# A nanobody against a CRP/FNR family regulator

The starting design is a 122-residue nanobody that sits against the strands and loops of an anaerobic regulatory protein from Bacillota, a transcriptional regulator of the CRP/FNR family. All structures and binding outcomes here are computed predictions, not measurements.

Target: MDIVTLRKFSLFKDLREVDLRRIASILKTRSFFKGDVLFSEGAAGLGVWLVIQGSVKLIKMDASGREQLLKVVQQNEFFSEVVLFDGGNYPATAIASSAGIAVVLYNSDAKALIHDHPELAWHFLHILSTRLRTAQDRIRILCATDVTSKLAAILLHVAREQKSTVLTLGRQDVANMAGVARETVSRILTSFAEQGYIELGRNKISLLNQKHLSLVALEHD

Starting design: QVQLVESGGGLVQAGGSLRLSCAASGRTFSIQNMGWFRQAPGKERDIVAAIHTRTGETYYADSVKGRFTISRDNAKNTVYLQMNSLKPEDTAVYYCNANLGDGSSGFWGDSWGQGTQVTVSS

The predicted pose of the binder on its target:
């Protein structure tokens, strides 16, 4: 694995080159194609996954069998780190959204790495704390009673996660996140576009006016 | 276990062609994807191309798209990389890779070949 590529991960960016070469030697590579299941909810938690190229969806099935989209993991992001620390099974299903490459750092290797580099534990704690705050915000969004407000809040939430005003997100993905029909999402997103709040593209949503989206997101009834 | 053996590397002039082969042996039924990676001197190992065993869907790095073709002979458990219009920047050790198992069962892994040298002279 290329050490320049590893430095793109915030977890590894401050490590010395010799340490990055050691990490590169222990990572296990997996290519994937759109629709491939990388791991299933409930399967044995083997390690932390890092997206080198492409994107991955994290989903859960609700009691009705409907897919709930938790997150779209982008290039240079890692996921499933909870299994390293709690020793549990994978808490969600990971499905490839595109062709790409991922690497896996197995739990035993990760523990040895943290033992040798305790500062990595602080990096993980920082990232986990940020993810906890994000999950609490997602709960607030799901508790919103108005679908229009919910969709506005979802777009702002994804923008914050992707650190971008151009979101890699399709209408079905928004529907899965909101727990509503895709037709409802299309109608409301078209209304946002007509009002100049967003611009719609193929699997892409550009936020043009975050202030107005924020006002819509704060409406409660 | 899966073992991978590459062959077909060598020295070729710019604009020339080479065909790499990767023969898989052992538990080959467990192979999900196969692919080619390359490592140039002083650089890290990067993906070149991959093929999905079941569907035949292919992936190519932008730097090789249109020039390289990956294919598989399922009967021989062999993957090929046809490299045309070779450039000096294609000079590297080329490694075969196989991704094993599936994620739904909780088992998966990978296997690597020993590598074959490709040198493109100007």
């Amino acid at each position: 694995m290329d050490i320049v590529t590893l430095r793109k991960f915030s977890l590894f960016k401050d490590l010395r080159e010799v340490d990055l070469r050691r990490i590169a030697s222990i990572l296990k590579t997996r290519s994937f194609f759109k629709g491939d299941v990388l791991f299933s909810e409930g399967a044995a938690g083997l390690g932390v996954w890092l997206v080198i190229q492409g994107s991955v969806k994290l989903i859960k099935m609700d009691a009705s069998g409907r897919e709930q989209l938790l997150k779209v993991v982008q290039q240079n992001e890692f996921f499933s780190e909870v299994v390293l620390f709690d020793g549990g099974n994978y808490p969600a299903t990971a499905i490839a959204s595109s062709a790409g490459i991922a690497v896996v750092l197995y739990n035993s290797d990760a523990k040895a790495l943290i033992h040798d580099h305790p500062e990595l534990a602080w990096h993980f704690l920082h990232i986990l704390s940020t993810r906890l705050r994000t999950a609490q915000d997602r709960i607030r969004i799901l508790c919103a009673t108005d679908v229009t407000s919910k969709l506005a809040a979802i777009l702002l939430h994804v923008a914050r996660e992707q650190k971008s005003t151009v979101l890699t997100l399709g209408r079905q993905d928004v529907a899965n996140m909101a727990g509503v029909a895709r037709e409802t999402v299309s109608r409301i997103l078209t209304s946002f576009a007509e009002q100049g709040y967003i611009e719609l593209g193929r699997n892409k949503i550009s936020l043009l006016n975050q202030k107005h989206l924020s006002l819509v997101a704060l409406e409660h009834d | 276990q899966v073992q991978l053996v590459e062959s077909g590397g060598g020295l070729v002039q710019a604009g020339g062609s080479l065909r790499l082969s990767c023969a898989a042996s052992g538990r080959t039924f467990s192979i999900q994807n196969m692919g080619w990676f390359r490592q140039a001197p002083g650089k890290e190992r990067d993906i070149v191309a991959a093929i999905h065993t079941r569907t035949g869907e292919t992936y190519y790095a932008d730097s090789v798209k249109g020039r390289f073709t990956i294919s598989r002979d399922n009967a021989k458990n062999t993957v090929y990389l046809q490299m045309n219009s070779l450039k000096p920047e294609d000079t590297a050790v080329y490694y075969c890779n196989a991704n094993l198992g599936d994620g739904s069962s909780g088992f998966w892994g990978d296997s690597w070949g020993q590598g074959t040298q490709v040198t493109v002279s100007s």

Numbering is sequential along each chain and follows no antibody scheme. The target's Phe33 is surrounded by the binder's Asn33 in CDR1 and His52, Glu57 and Tyr59 in CDR2. Asn33 also hydrogen-bonds to the backbone of target Ser31. In CDR3, Asn99 hydrogen-bonds to the same strand, while Trp108 rests on target Arg30 and Trp49. From the framework, Phe37 meets target Thr29, Ile47 meets target Ile101, and Glu44 forms a salt bridge with target Arg21.

## 1. Positions 51 and 59

The first candidate has arginine in place of Ile51 and methionine in place of Tyr59. Ile51 only grazes target Phe33, whereas Tyr59 lies against target Phe33 and Gln53 and hydrogen-bonds to the latter.

For this pair, predicted binding is higher, and both mutations are carried forward. Met59 contacts target Phe33, Ala99 and Gly100, while Arg51 stays marginal. Target Ser31 gains contact with binder Asn33 but loses a hydrogen bond to Asn99. Flexible, nonpolar methionine may suit this patch, although the two mutations are not separated.

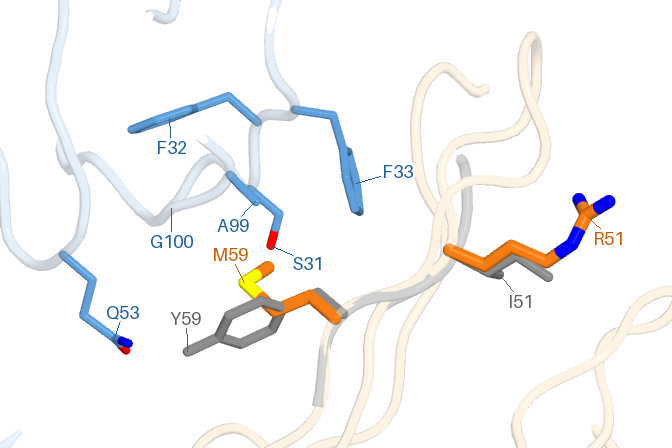
Methionine in place of Tyr59 and arginine in place of Ile51 near target Phe33, Gln53 and Ala99, with old side chains gray, new ones orange and target residues blue. In every panel, a dashed line is a polar contact in that particular model; the text follows the consensus of the predictions, so the two can differ.

## 2. Positions 104 and 110

CDR3 receives aspartate in place of Ser104 and tyrosine in place of Asp110. The serine brushes target Ala43, and Asp110 brushes target Lys28 and Thr29.

Carrying both, the nanobody is predicted to bind worse than the best design so far. Tyr110 leans on target Lys28, Asp104 finds no lasting partner, and contacts elsewhere rearrange. Moving a negative charge away from the target's basic strand may be the cost.

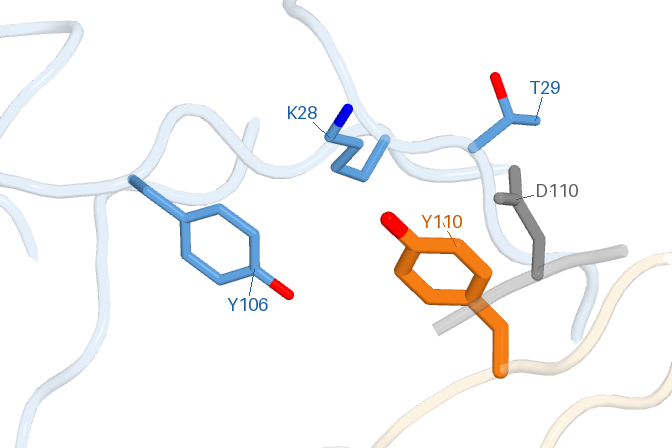
Tyrosine in place of Asp110, with target Lys28, Thr29 and Tyr106.

## 3. Positions 99 and 103

Aspartate stands in place of both Asn99 and Gly103. Asn99 hydrogen-bonds to the target backbone at Thr29 and Ser31 and touches Arg30; Gly103 skims target Leu38 and Phe39.

The variant is expected to bind less strongly than the best design so far. The pose shifts, neither aspartate holds a contact, and binder Asn33 loses target Ser31. Charged groups are costly to withdraw from water, which may disfavor them here.

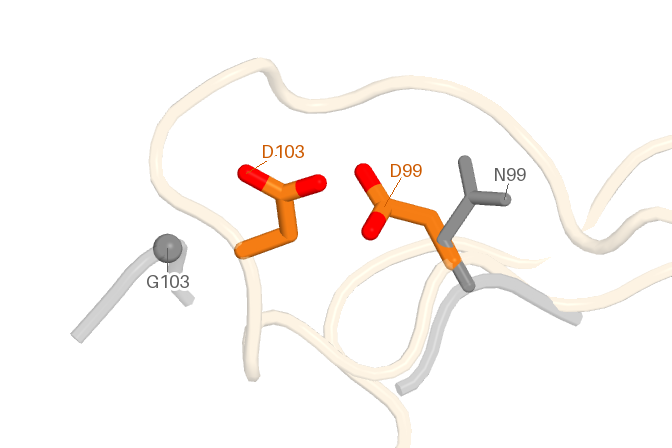
Aspartate in place of Asn99 and Gly103, with the old binder laid onto the new pose.

## 4. Position 59

This candidate has phenylalanine in place of Met59, which contacts target Phe33, Ala99 and Gly100.

For this mutation, computed binding is lower. The ring keeps target Phe33 but exchanges Ala99 and Gly100 for Gln53 and Ile101, and binder Asn33 no longer packs against target Ser31. Since both side chains are hydrophobic, shape and flexibility probably make the difference.

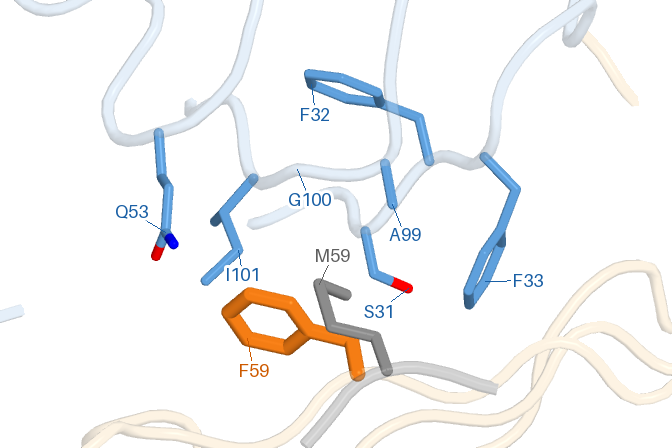
Phenylalanine in place of Met59, with target Phe33, Gln53, Ala99, Gly100 and Ile101.

## 5. Positions 57 and 58

CDR2 receives histidine in place of Glu57, which rests on target Phe33, and serine in place of Thr58, which hardly reaches that ring.

With these mutations, the nanobody is predicted to bind far worse than the best design so far. It cannot be placed reliably on the target, so contacts offer no explanation and neither mutation can be singled out.

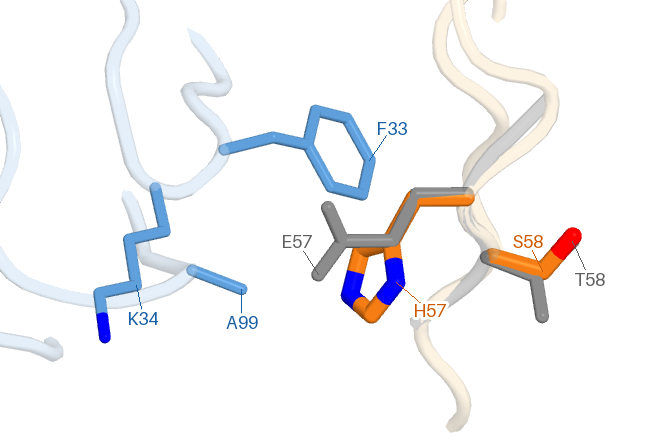
Histidine in place of Glu57 and serine in place of Thr58, laid onto the earlier pose beside target Phe33, Lys34 and Ala99.

## 6. Positions 33, 52 and 103

The mutations are leucine in place of Asn33, tyrosine in place of His52 and lysine in place of Gly103. Asn33 and His52 flank target Phe33 and, in the best design so far, hydrogen-bond to the target's Ser31 backbone and Asp36, respectively. Gly103 lightly touches target Leu38 and Phe39.

This variant is expected to bind far less strongly, and its position is uncertain. Larger side chains might crowd target Phe33, but the three effects cannot be disentangled.

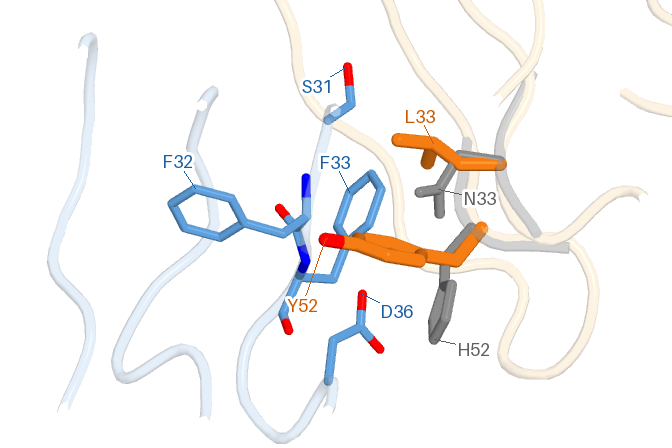
Tyrosine in place of His52 and leucine in place of Asn33, laid onto the earlier pose beside target Ser31, Phe33 and Asp36.

## 7. Positions 51, 52 and 99

Isoleucine returns in place of Arg51, with arginine in place of His52 and tyrosine in place of Asn99. Arg51 grazes target Phe33, His52 contacts target Phe33 and Asp36, and Asn99 holds the target strand from Thr29 to Ser31.

For this combination, predicted binding is higher, and all three mutations are kept. Arg52 stays against target Phe33 and forms a salt bridge with Asp36. Tyr99 lies on target Arg30. The backbone hydrogen bonds made by binder positions 33 and 99 disappear, while the framework adds contacts with target Ala24, Ser25 and Thr29. Charge pairing and added packing plausibly outweigh the lost bonds, though the credit belongs to the set.

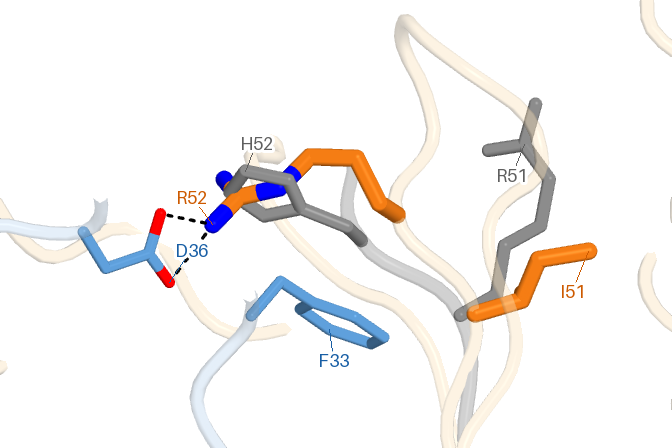
Arginine in place of His52 and isoleucine in place of Arg51, with target Phe33 and Asp36.

## 8. Position 59

The original tyrosine stands in place of Met59, which now touches target Ile101 as well as Phe33, Ala99 and Gly100.

Carrying tyrosine, the nanobody is predicted to bind far worse than the best design so far, and no dependable pose emerges. The starting design accommodated this ring, so the present interface may leave it less room. As with phenylalanine, the comparison favors the flexible chain.

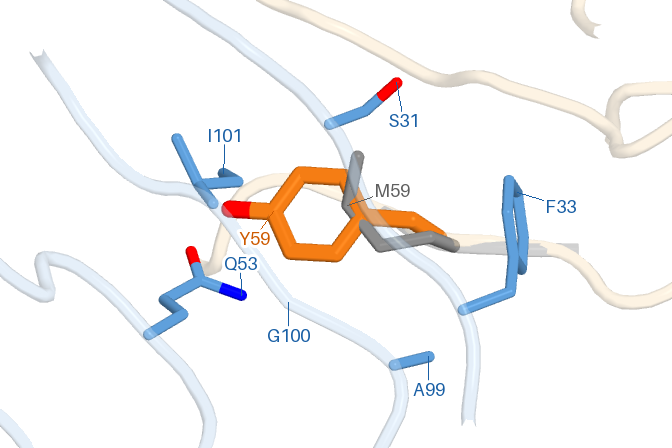
Tyrosine in place of Met59, laid onto the earlier pose beside target Phe33, Ala99, Gly100 and Ile101.

## 9. Position 103

This candidate has serine in place of Gly103, which at this stage has no persistent target contact.

The variant is expected to bind about as strongly as the best design so far, and glycine is retained. Ser103 also finds no partner, suggesting that a small neutral side chain is simply tolerated.

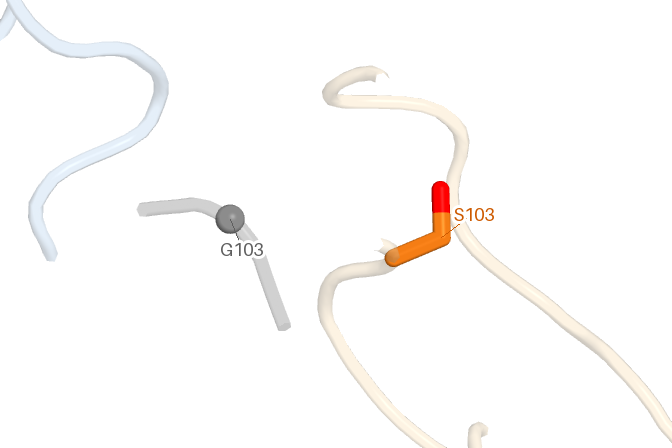
Serine in place of Gly103, with the old binder laid onto the new pose.

## 10. Positions 59 and 103

Tyrosine in place of Met59 is combined with serine in place of Gly103. The methionine covers target Phe33 and Ala99 through Ile101, while the glycine has no stable contact.

For the pair, computed binding is far lower, and the pose is unresolved. The two single mutations point to tyrosine as the cause, with serine offering no rescue.

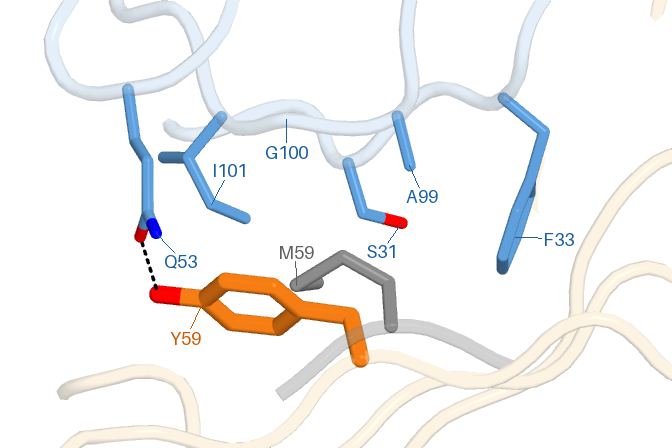
Tyrosine in place of Met59, with target Ser31, Phe33, Gln53 and Ile101.

## 11. Position 110

CDR3 receives glutamate in place of Asp110, which now forms a salt bridge with target Arg30.

With glutamate, the nanobody is predicted to bind far worse than the best design so far. Glu110 pairs with target Lys28 instead, and binder Asp46 meets target Met1, close to the like charge of target Asp2. One extra methylene appears enough to redirect the bridge, so reach matters even when charge is conserved.

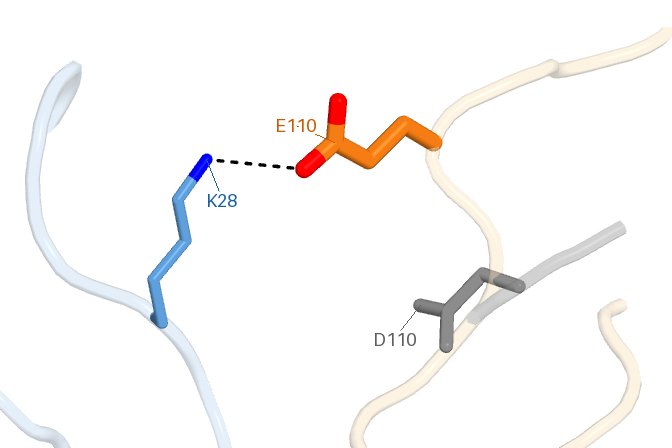
Glutamate in place of Asp110 near target Lys28, with the old binder laid onto the new pose.

## 12. Position 106

Isoleucine stands in place of Gly106, a CDR3 residue with no regular partner on the target.

The variant is expected to bind less strongly than the best design so far. Ile106 makes no lasting contact, although neighboring Phe107 gains one with target Arg30. The contacts do not explain the loss; a branched side chain may restrict the loop's shape.

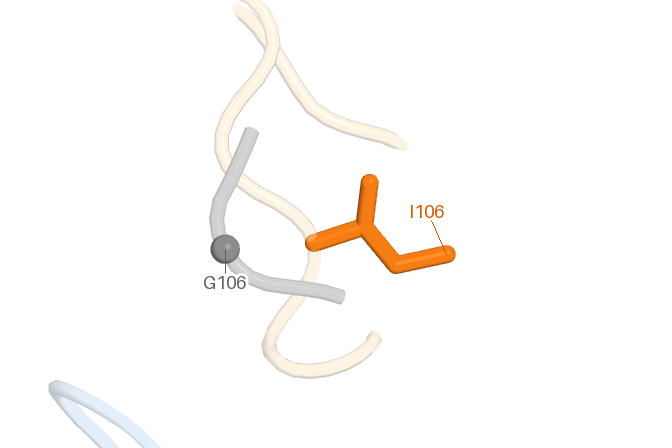
Isoleucine in place of the binder's Gly106.

## 13. Position 51

This candidate has proline in place of Ile51, which only brushes target Phe33.

For proline, predicted binding is far lower, with no trustworthy placement. Isoleucine and arginine both permit a defined pose, so the problem probably lies in the backbone. Proline lacks an amide hydrogen and may distort the segment that presents Arg52.

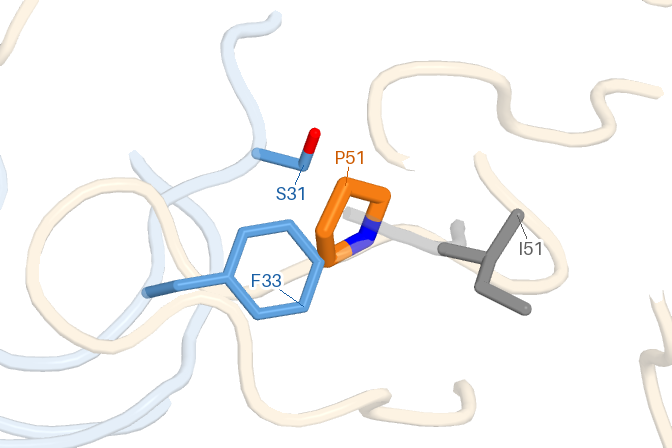
Proline in place of Ile51, laid onto the earlier pose beside target Ser31 and Phe33.

## 14. Positions 33 and 51

The mutations are tyrosine in place of Asn33, which lies against target Phe33, and leucine in place of Ile51, which grazes it.

Carrying both, the nanobody is predicted to bind far worse than the best design so far. Tyr33 keeps target Phe33 and hydrogen-bonds to target Asp36, while Leu51 remains peripheral. Binder Phe107 gains target Lys28 and Arg30, but binder Phe37 loses target Thr29. The larger ring may unsettle the framework's seating, though leucine could contribute.

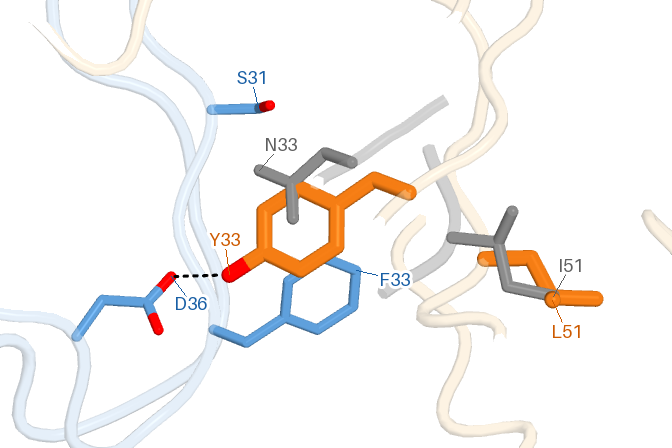
Tyrosine in place of Asn33 and leucine in place of Ile51, with target Ser31, Phe33 and Asp36.

## 15. Positions 59, 100 and 103

Valine in place of Leu100 joins tyrosine in place of Met59 and serine in place of Gly103. Of the old residues, only Met59 steadily engages the target, at Phe33 and Ala99 through Ile101.

The variant is expected to bind far less strongly than the best design so far and has no well-defined pose. Tyr59 alone could account for this, leaving the effect of valine unknown.

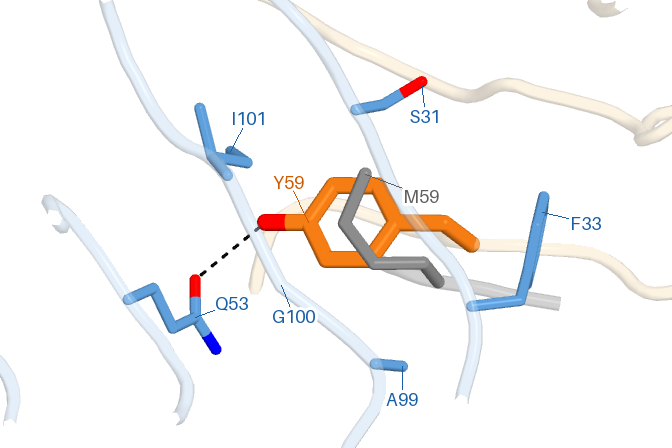
Tyrosine in place of Met59, with target Phe33, Gln53, Ala99 and Gly100.

## 16. Position 109

CDR3 receives leucine in place of Gly109, which has no sustained contact with the target.

For this mutation, predicted binding is higher, and it is kept. Leu109 holds no contact itself, but its loop gains hydrogen bonds. Binder Ser104 and Gly106 pair backbone to backbone with target Ser40 and Leu38, respectively, and the backbone of Trp108 bonds to target Lys28. Replacing this flexible glycine probably steadies CDR3 in a shape that fits the target.

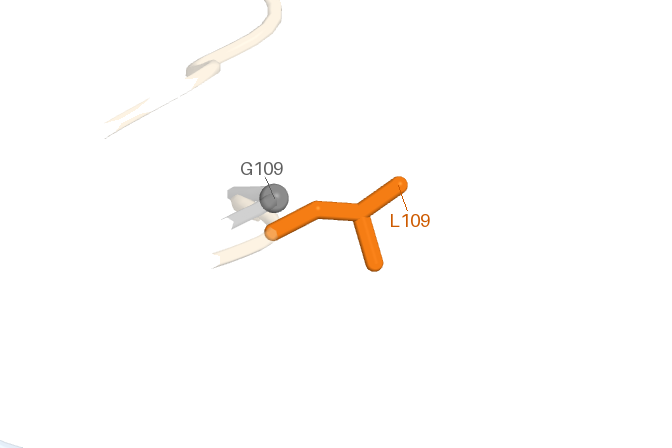
Leucine in place of the binder's Gly109.

## The resulting design and the target's preferences

Candidate 16 is the best overall and is predicted to bind far better than the starting design. It differs from the start by Arg52, Met59, Tyr99 and Leu109, and its interface is modelled with confidence.

Final design: QVQLVESGGGLVQAGGSLRLSCAASGRTFSIQNMGWFRQAPGKERDIVAAIRTRTGETMYADSVKGRFTISRDNAKNTVYLQMNSLKPEDTAVYYCNAYLGDGSSGFWLDSWGQGTQVTVSS

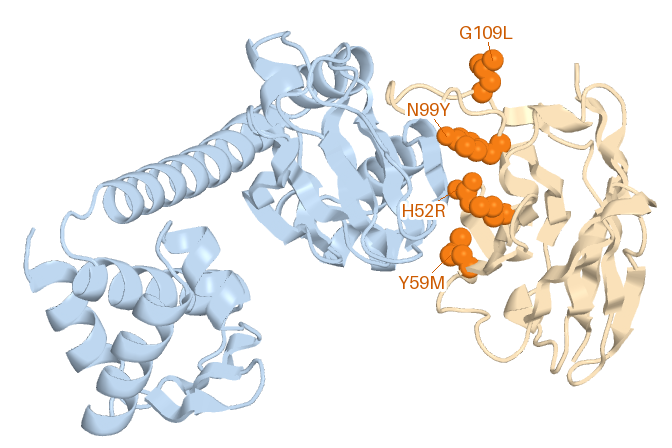
The whole final complex, with the target pale blue, the binder pale orange and side chains that differ from the start as orange spheres.

The predictions favor a binder that encloses target Phe33. This calls for flexible, nonpolar methionine at position 59, reaching target Ala99 through Ile101, and arginine at 52, paired with target Asp36, alongside the retained Asn33 and Glu57. Around target Arg30, they favor the aromatic Tyr99 and Trp108 and a short acidic side chain at 110, although Arg52 and Tyr99 are supported only as part of a joint change. The framework's hydrophobic Phe37 and Ile47 cover target Thr29, and leucine at 109 appears to help the CDR3 backbone meet the target loop at Leu38 and Ser40.

The predictions disfavor phenylalanine or tyrosine at binder position 59, proline at 51, isoleucine at 106 and glutamate at 110. Less certainly, because the mutations come in groups, they also disfavor bulk at 33, changes at 57 and 58, and new aspartates in CDR3.